# A nanobody against acyl carrier protein

The surface this nanobody covers is a patch of helices and loops on an acyl carrier protein from Alphaproteobacteria. It mixes acidic side chains with small polar and hydrophobic ones.

Target sequence: MLGKISEIIVDVLDLDDLSPESITRETTADDVEGWDSLQHVRILTSIERSFGFRFASDEIAELRDVGELVDRVATKIA

Starting nanobody: QVQLVESGGGLVQAGGSLKVSCAASGRLSSNYVVAWFRQAPGKEREFVSGILGEDYLLYADSVKGRFTISRDNTKNTVSLQMDSLKPEDTAVYYCAAKPGRNPMSFRPESFDYWGQGTQVTVSS

A model of the two together, with the target as the first chain:
């Protein structure tokens, strides 16, 4: 799960030096240059489209890091 | 530095409507994360609604379908239209904002700028 979500993040951010393997469960948006609120929306909507669900607002509002995002996605598709 | 001022609170009967507004001294561009919180007596501040990016709108389950958040970039305001109000919506409503560099959290602790709050009281 982390691998697929990390690929979406890297693809949306389109950074030459960023690889999916460098993203960990502890990675936050502050750790990654270019991950602002506009790019965050693109990441969330790409995940929704890729996995076929919609986030609820409370699911998005409480995320701290990539690990919580991954866990939330896993719950939504289970 | 951004200063936020809420307005539009008041007393309304259950089933009624109110609109609260948040005016900012600095530009609330799409780079800012903007949210409404509320705090009832004896409770923690809780998330009500927010805007991520241009128009990604978020609502707490307790207000979804009744509240509508909107932004007017020309007036530099964010508003919360509250319809079908219930006594449990009684609280001080706060406007909050932060730069968009930490967009993953809507916890109160992550917001840099806060208004003074506006009281909303819903009578039965």
């Amino acid at each position: 799960m982390l691998g697929k979500i990390s690929e979406i993040i890297v693809d949306v951010l389109d950074l030459d030096d960023l690889s999916p393997e460098s993203i960990t469960r502890e990675t936050t948006a502050d750790d990654v240059e270019g991950w602002d609120s506009l790019q965050h929306v693109r990441i969330l909507t790409s995940i929704e489209r890729s996995f076929g669900f919609r986030f609820a607002s409370d699911e998005i509002a409480e995320l701290r890091d990539v690990g919580e995002l991954v866990d939330r996605v896993a719950t939504k598709i289970a | 530095q951004v200063q936020l001022v809420e307005s539009g609170g008041g007393l309304v009967q259950a089933g009624g409507s109110l609109k609260v507004s948040c005016a900012a001294s600095g530009r609330l561009s799409s780079n800012y994360v903007v949210a409404w919180f509320r705090q009832a007596p004896g409770k923690e501040r809780e998330f009500v609604s927010g805007i991520l990016g241009e128009d990604y709108l978020l609502y707490a389950d307790s207000v979804k379908g009744r509240f509508t958040i909107s932004r007017d970039n020309t007036k530099n305001t964010v508003s919360l239209q509250m319809d079908s109000l219930k006594p449990e919506d009684t609280a001080v409503y706060y406007c909050a904002a932060k730069p968009g560099r930490n967009p993953m959290s809507f916890r109160p602790e992550s917001f840099d700028y806060w208004g003074q709050g506006t009281q909303v009281t819903v009578s039965s």

Numbering runs sequentially along each chain and follows no antibody scheme. Every structure and outcome here is computed, and none has been confirmed by experiment. Each mutant is made from the best design so far, the incumbent, and compared with it. The first incumbent is the starting nanobody, which cannot be placed reliably on the target.

## The CDR loops and the target surface

Is G53T expected to enhance affinity, reduce it or leave it alone? It is predicted to enhance it, and the mutant becomes the incumbent. The new threonine in CDR2 rests against target S37 and V41. It may supply packing surface or restrain a flexible loop, though there is no dependable starting pose for comparison.

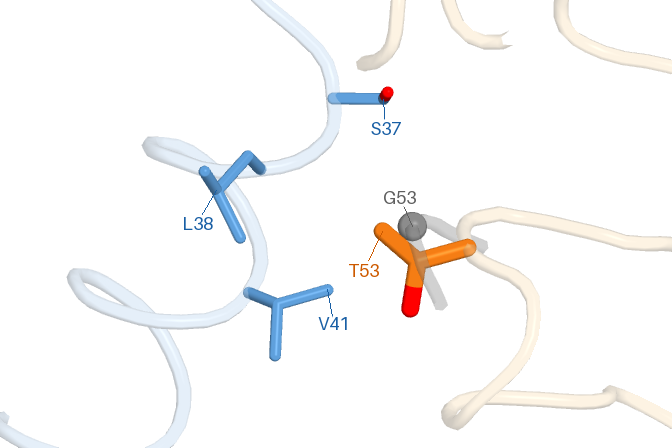
G53T is shown near target S37, L38 and V41, with the old residue gray, the new one orange and the target's residues blue. Here and below, any dashes link polar atoms that lie close in one sampled model; some don't hold up in repeat predictions, and the text doesn't count them.

Is the N102H mutant likely to gain or lose affinity? A gain is predicted, and the change is kept. In CDR3, the asparagine only lies against target D30, whereas histidine also hydrogen-bonds to it. Binder S105 gains a backbone-to-backbone hydrogen bond with target L63 as well, so the benefit may extend along the loop.

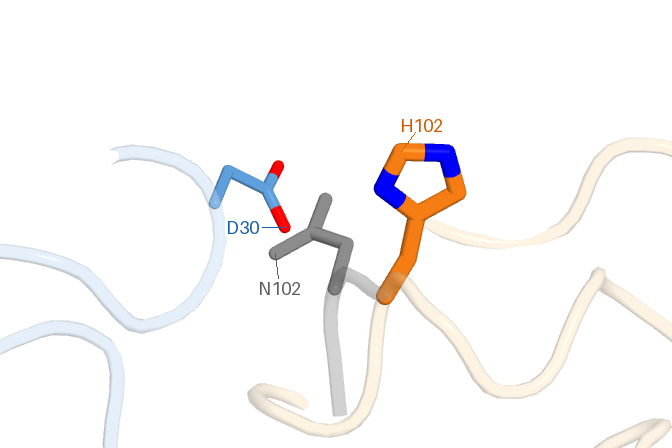
N102H is shown beside target D30.

True or false: E54D+G100R+R107Y binds less tightly than the incumbent? False; it is modelled to bind more tightly, and all three changes carry forward. In CDR3, R100 keeps the glycine's backbone hydrogen bond with target S37 and adds a salt bridge to target D36. Y107 removes a positive charge from beside target R64, lies against target E62 and R64, and hydrogen-bonds to the E62 backbone. CDR2 position 54 makes no lasting contact either way.

Elsewhere, binder D61 gains a backbone hydrogen bond to target D58, while binder T53 and M104 lose touch with target V41 and R64, respectively. Better charge matching is a plausible explanation, but this mutant cannot apportion the credit.

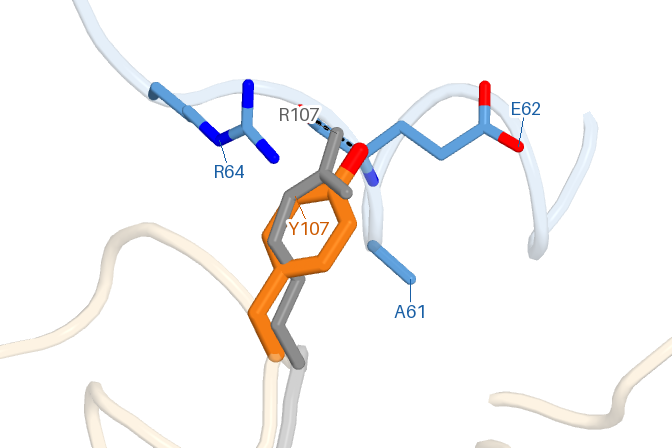
R107Y is shown with target A61, E62 and R64.

Would L52H bind better or worse than the incumbent? Far worse, by prediction, so leucine stays. This CDR2 residue sits against target S37, H40 and V41, with a backbone hydrogen bond to S37. The mutant has no reliable pose, perhaps because a polar, flat ring suits this partly hydrophobic spot poorly.

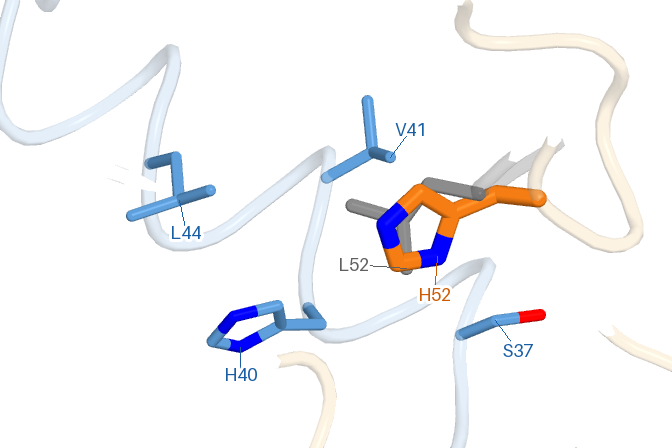
L52H, overlaid on the incumbent's pose, is shown with target S37, H40, V41 and L44.

What happens to binding with V33I+L58M? It is expected to rise, and both changes are adopted. In CDR1, valine only grazes target S37, while the larger isoleucine settles against it. In CDR2, methionine keeps leucine's contacts with target S57 and I60 and also reaches A61. Binder M104 picks up target T28. Fuller packing probably helps, though neither change is tested alone.

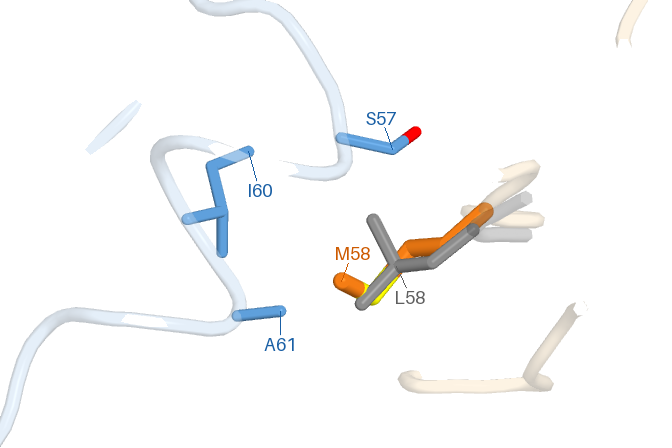
L58M is shown with target S57, I60 and A61.

## CDR3 and the target stretch from A29 to H40

Does P103T count as affinity-enhancing, affinity-reducing or neutral? It is computed to be strongly reducing. The binder's proline nestles among target A29, W35, D36, S37 and H40, and with threonine no convincing complex forms. The ring probably both fills this site and holds CDR3 in shape.

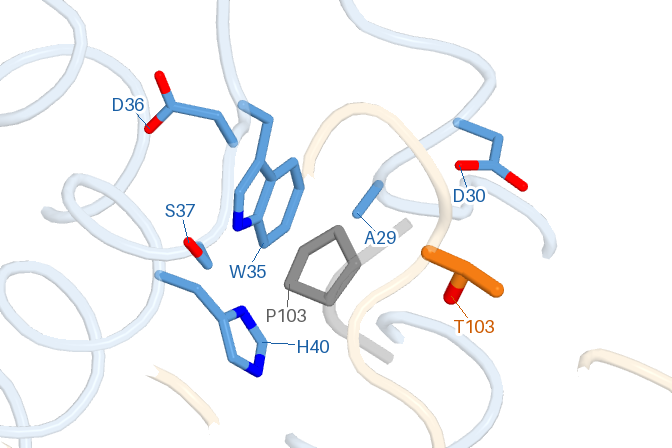
P103T is shown among target A29, D30, W35, D36, S37 and H40.

Should R100G gain or lose affinity? A large loss is predicted. Restoring glycine removes the side chain that pairs with target D36, and the binder's placement becomes uncertain. This single change shows that arginine matters in the incumbent, plausibly through its charge and because glycine loosens the loop.

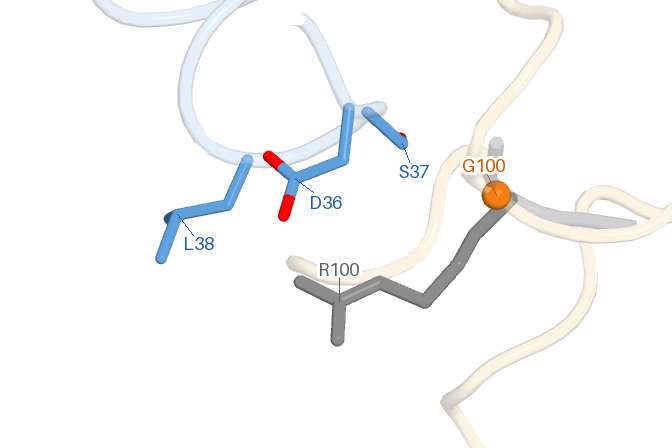
R100G is shown with target D36, S37 and L38.

True or false: Y56K+R101Y+Y107F weakens binding? True, and the predicted drop is large. In the incumbent, Y56 of CDR2 covers target V41 and I60, binder R101 hydrogen-bonds to the backbone of target A29, D30 and V32, and binder Y107 leans on target E62 and R64. The mutant yields no trustworthy pose. Lysine may be a poor partner for two hydrophobic residues, but the three effects are entangled.

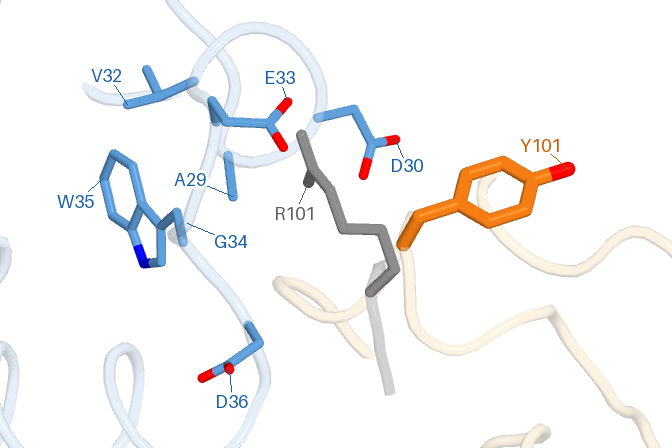
R101Y is shown near target A29, D30 and V32 through D36.

Would R101Y alone bind better or worse? Worse, in the model. The binder's tyrosine rests on target D36, and binder T53 regains target V41, but the hydrogen bonds to the backbone of target A29, D30 and V32 disappear. Arginine can donate to several carbonyls at once, which a single hydroxyl probably cannot make up for.

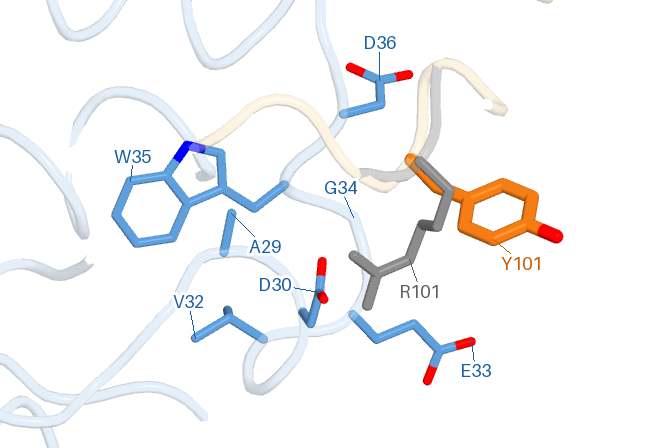
R101Y is shown with target residues including A29, D30, V32 and D36.

## CDR2 and CDR3 around target S37 and A61

What becomes of binding with L52Y+Y59R+Y107K? It is predicted to fall steeply, with no dependable pose. In the incumbent, L52 meets target S37 and V41, the backbone of binder Y59 bonds to target S57, and binder Y107 meets target E62 and R64. Tyrosine might crowd the first site and lysine might repel target R64, but no single change can be blamed.

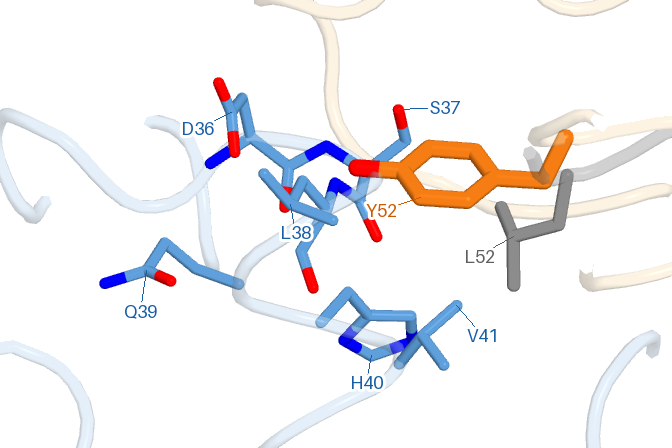
L52Y, overlaid on the incumbent's pose, is shown with target D36 through V41.

How should M58F be classed: enhancing, reducing or neutral? It sharply reduces predicted affinity. The binder's methionine lies across target S57, I60 and A61, and the mutant cannot be positioned with confidence. Since both leucine and methionine fit here, the difficulty may be the bulk and rigidity of an aromatic ring.

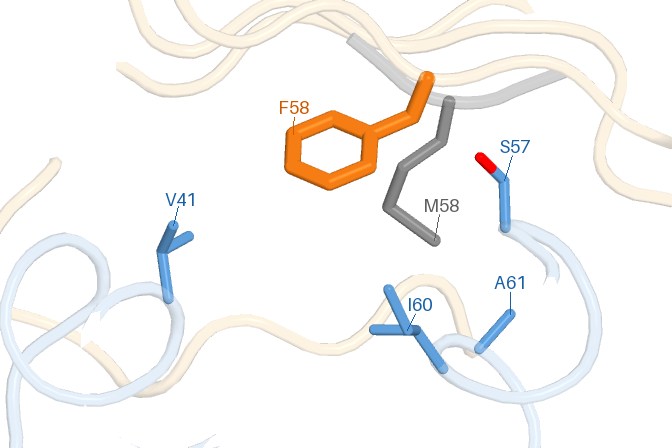
M58F is shown with target V41, S57, I60 and A61.

Is R100G+H102N+Y107R likely to gain or lose affinity? It is expected to lose a great deal. With these three starting residues restored, binder G100 keeps the backbone bond to target S37 but has no salt bridge to D36, and binder N102 only brushes target D30. Binder R107 forms salt bridges with target E62 and E68 and bonds to the E62 backbone, yet again puts a positive charge near target R64.

Binder P103 also loses target W35, while binder M104 trades target T28 for L63 and R64. The new salt bridges apparently cannot offset the combined losses.

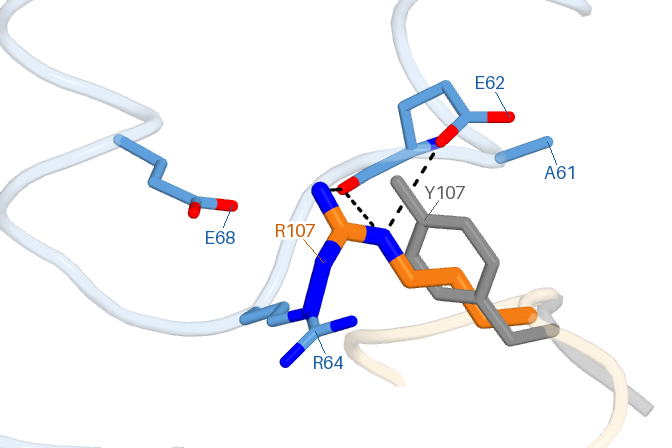
Y107R is shown with target A61, E62, R64 and E68.

True or false: Y107F binds less tightly than the incumbent? False; modelled binding is roughly equal, and tyrosine stays. Phenylalanine covers the same target residues, E62 and R64, and binder S105 gains a hydrogen bond to the backbone of target L63. The hydroxyl seems dispensable, which suggests that Y107F is not the main problem in Y56K+R101Y+Y107F.

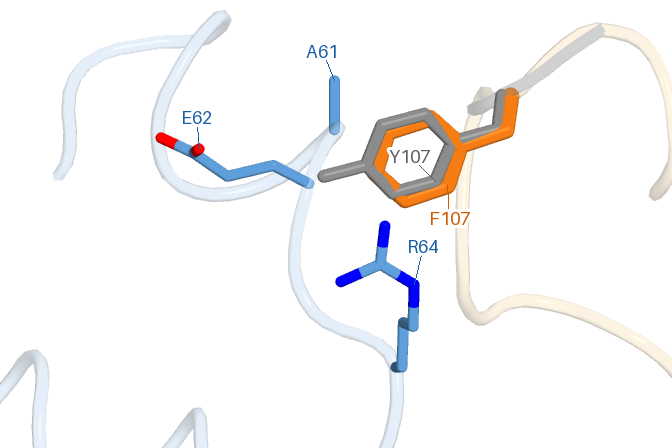
Y107F is shown with target A61, E62 and R64.

Would L52H, made on the present incumbent, bind better or worse? Again the prediction is far worse. The binder's leucine now touches target S37 and V41 and retains its backbone bond to S37, while histidine leaves the pose unresolved. Adding V33I+L58M has not made this position visibly more tolerant.

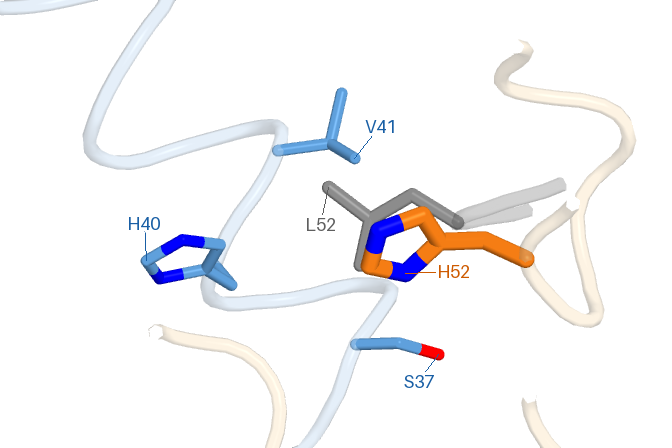
L52H is shown with target S37, H40 and V41.

What does T53V do to binding? Computed binding drops greatly, and no credible pose remains. The binder's threonine sits against target S37, and valine has nearly the same shape with a methyl replacing the hydroxyl. Polarity may matter, but threonine shows no hydrogen bond to the target, so the contacts do not explain the loss.

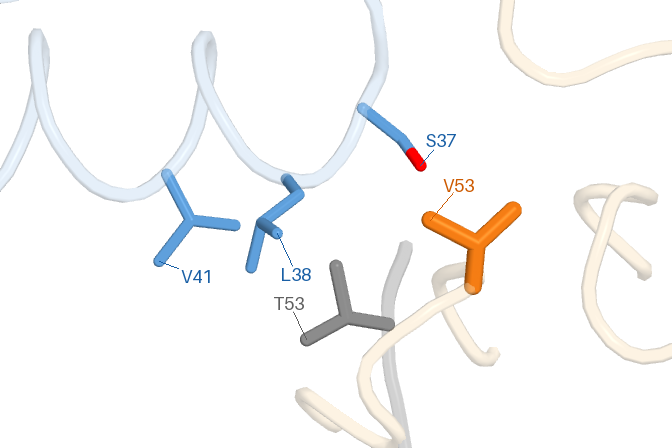
T53V, overlaid on the incumbent's pose, is shown with target S37, L38 and V41.

## CDR3 and the target loops around D36 and R64

Is Y107V affinity-enhancing, affinity-reducing or neutral? It is predicted to be reducing. The binder's tyrosine spans target E62 and R64, whereas valine reaches neither and only skims target A61. Together with the phenylalanine result, this suggests that a broad ring suits the long side chains on this part of the target.

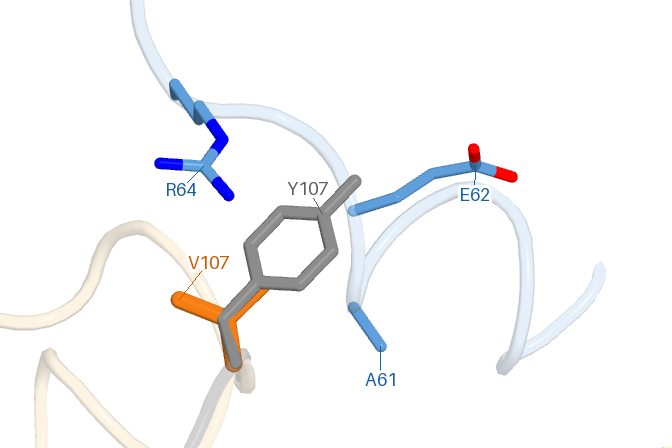
Y107V is shown with target A61, E62 and R64.

Does R100L+F106E stand to gain or lose affinity? A heavy loss is expected, and the complex is no longer well defined. Leucine cannot reproduce the salt bridge from binder R100 to target D36. Binder F106 rests on target A61 and shares a backbone hydrogen bond with it, so glutamate would bring charge to a nonpolar contact. Either change, or both, could be responsible.

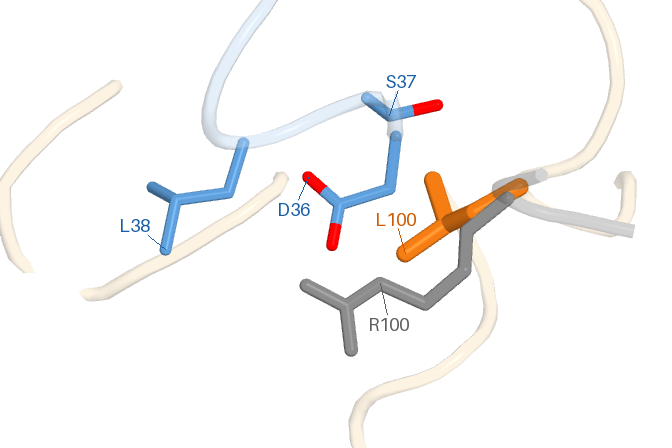
R100L is shown with target D36, S37 and L38.

True or false: F106L binds less tightly than the incumbent? True, by a wide predicted margin. Leucine keeps both the packing and the backbone bond with target A61, and binder Y107 even regains a hydrogen bond to the backbone of target E62. These contacts do not account for the result. The ring might support the nanobody's own loop.

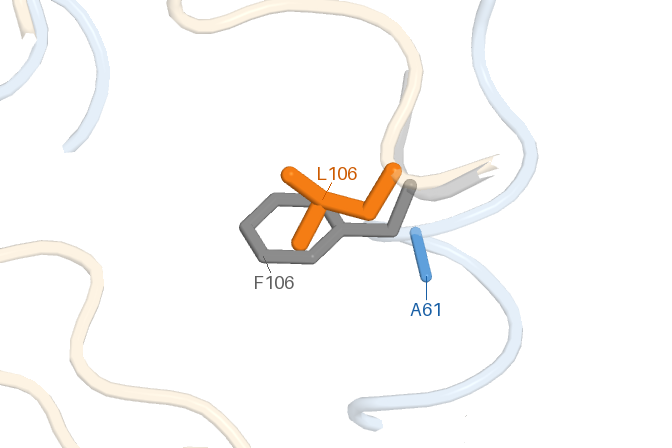
F106L is shown beside target A61.

Would M104S bind better or worse than the incumbent? Much worse, as modelled. The binder's methionine reaches target T28, A29, W35, H40 and D65, and the serine mutant finds no secure placement. A short polar side chain probably leaves that space unfilled.

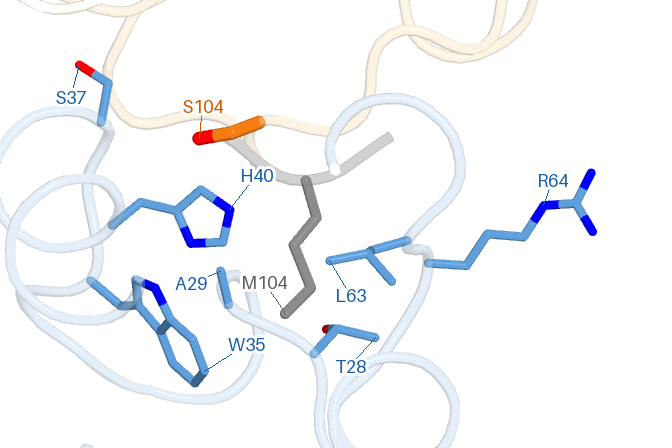
M104S, overlaid on the incumbent's pose, is shown with target residues including T28, A29, W35 and H40.

## The whole interface

The best design is the incumbent established by V33I+L58M. It carries V33I+G53T+E54D+L58M+G100R+N102H+R107Y, has a confidently modelled interface, and is predicted to bind far better than the start.

Final sequence: QVQLVESGGGLVQAGGSLKVSCAASGRLSSNYIVAWFRQAPGKEREFVSGILTDDYLMYADSVKGRFTISRDNTKNTVSLQMDSLKPEDTAVYYCAAKPRRHPMSFYPESFDYWGQGTQVTVSS

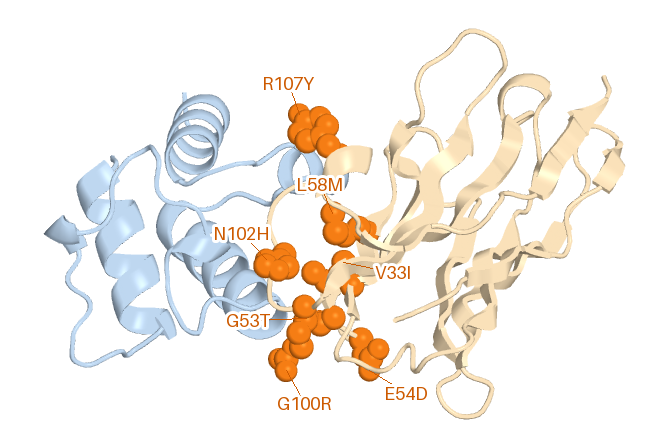
The final complex is shown with the target pale blue, the binder pale orange and the side chains that differ from the start as orange spheres.

The predictions favor a binder whose CDR3 carries much of the interface. They prefer arginine at 100 for target D36, arginine at 101 for the backbone of target A29, D30 and V32, and histidine at 102 for target D30. Proline at 103 and methionine at 104 supply packing around target W35 and H40. Binder S105 and F106 pair with the target backbone at L63 and A61, with phenylalanine much preferred to leucine at 106. At binder position 107, either tyrosine or phenylalanine serves against target E62 and R64.

In CDR2, they favor leucine at 52 and threonine at 53 beside target S37, and a flexible hydrophobic chain at 58 across target S57, I60 and A61. Methionine there is favored jointly with isoleucine at CDR1 position 33. Binder Y56 and Y59 also make contact, but neither is tested alone.

The predictions argue against histidine at binder position 52, valine at 53, phenylalanine at 58, giving up either arginine at 100 and 101, replacing the proline at 103, and shrinking the side chains at 104, 106 or 107.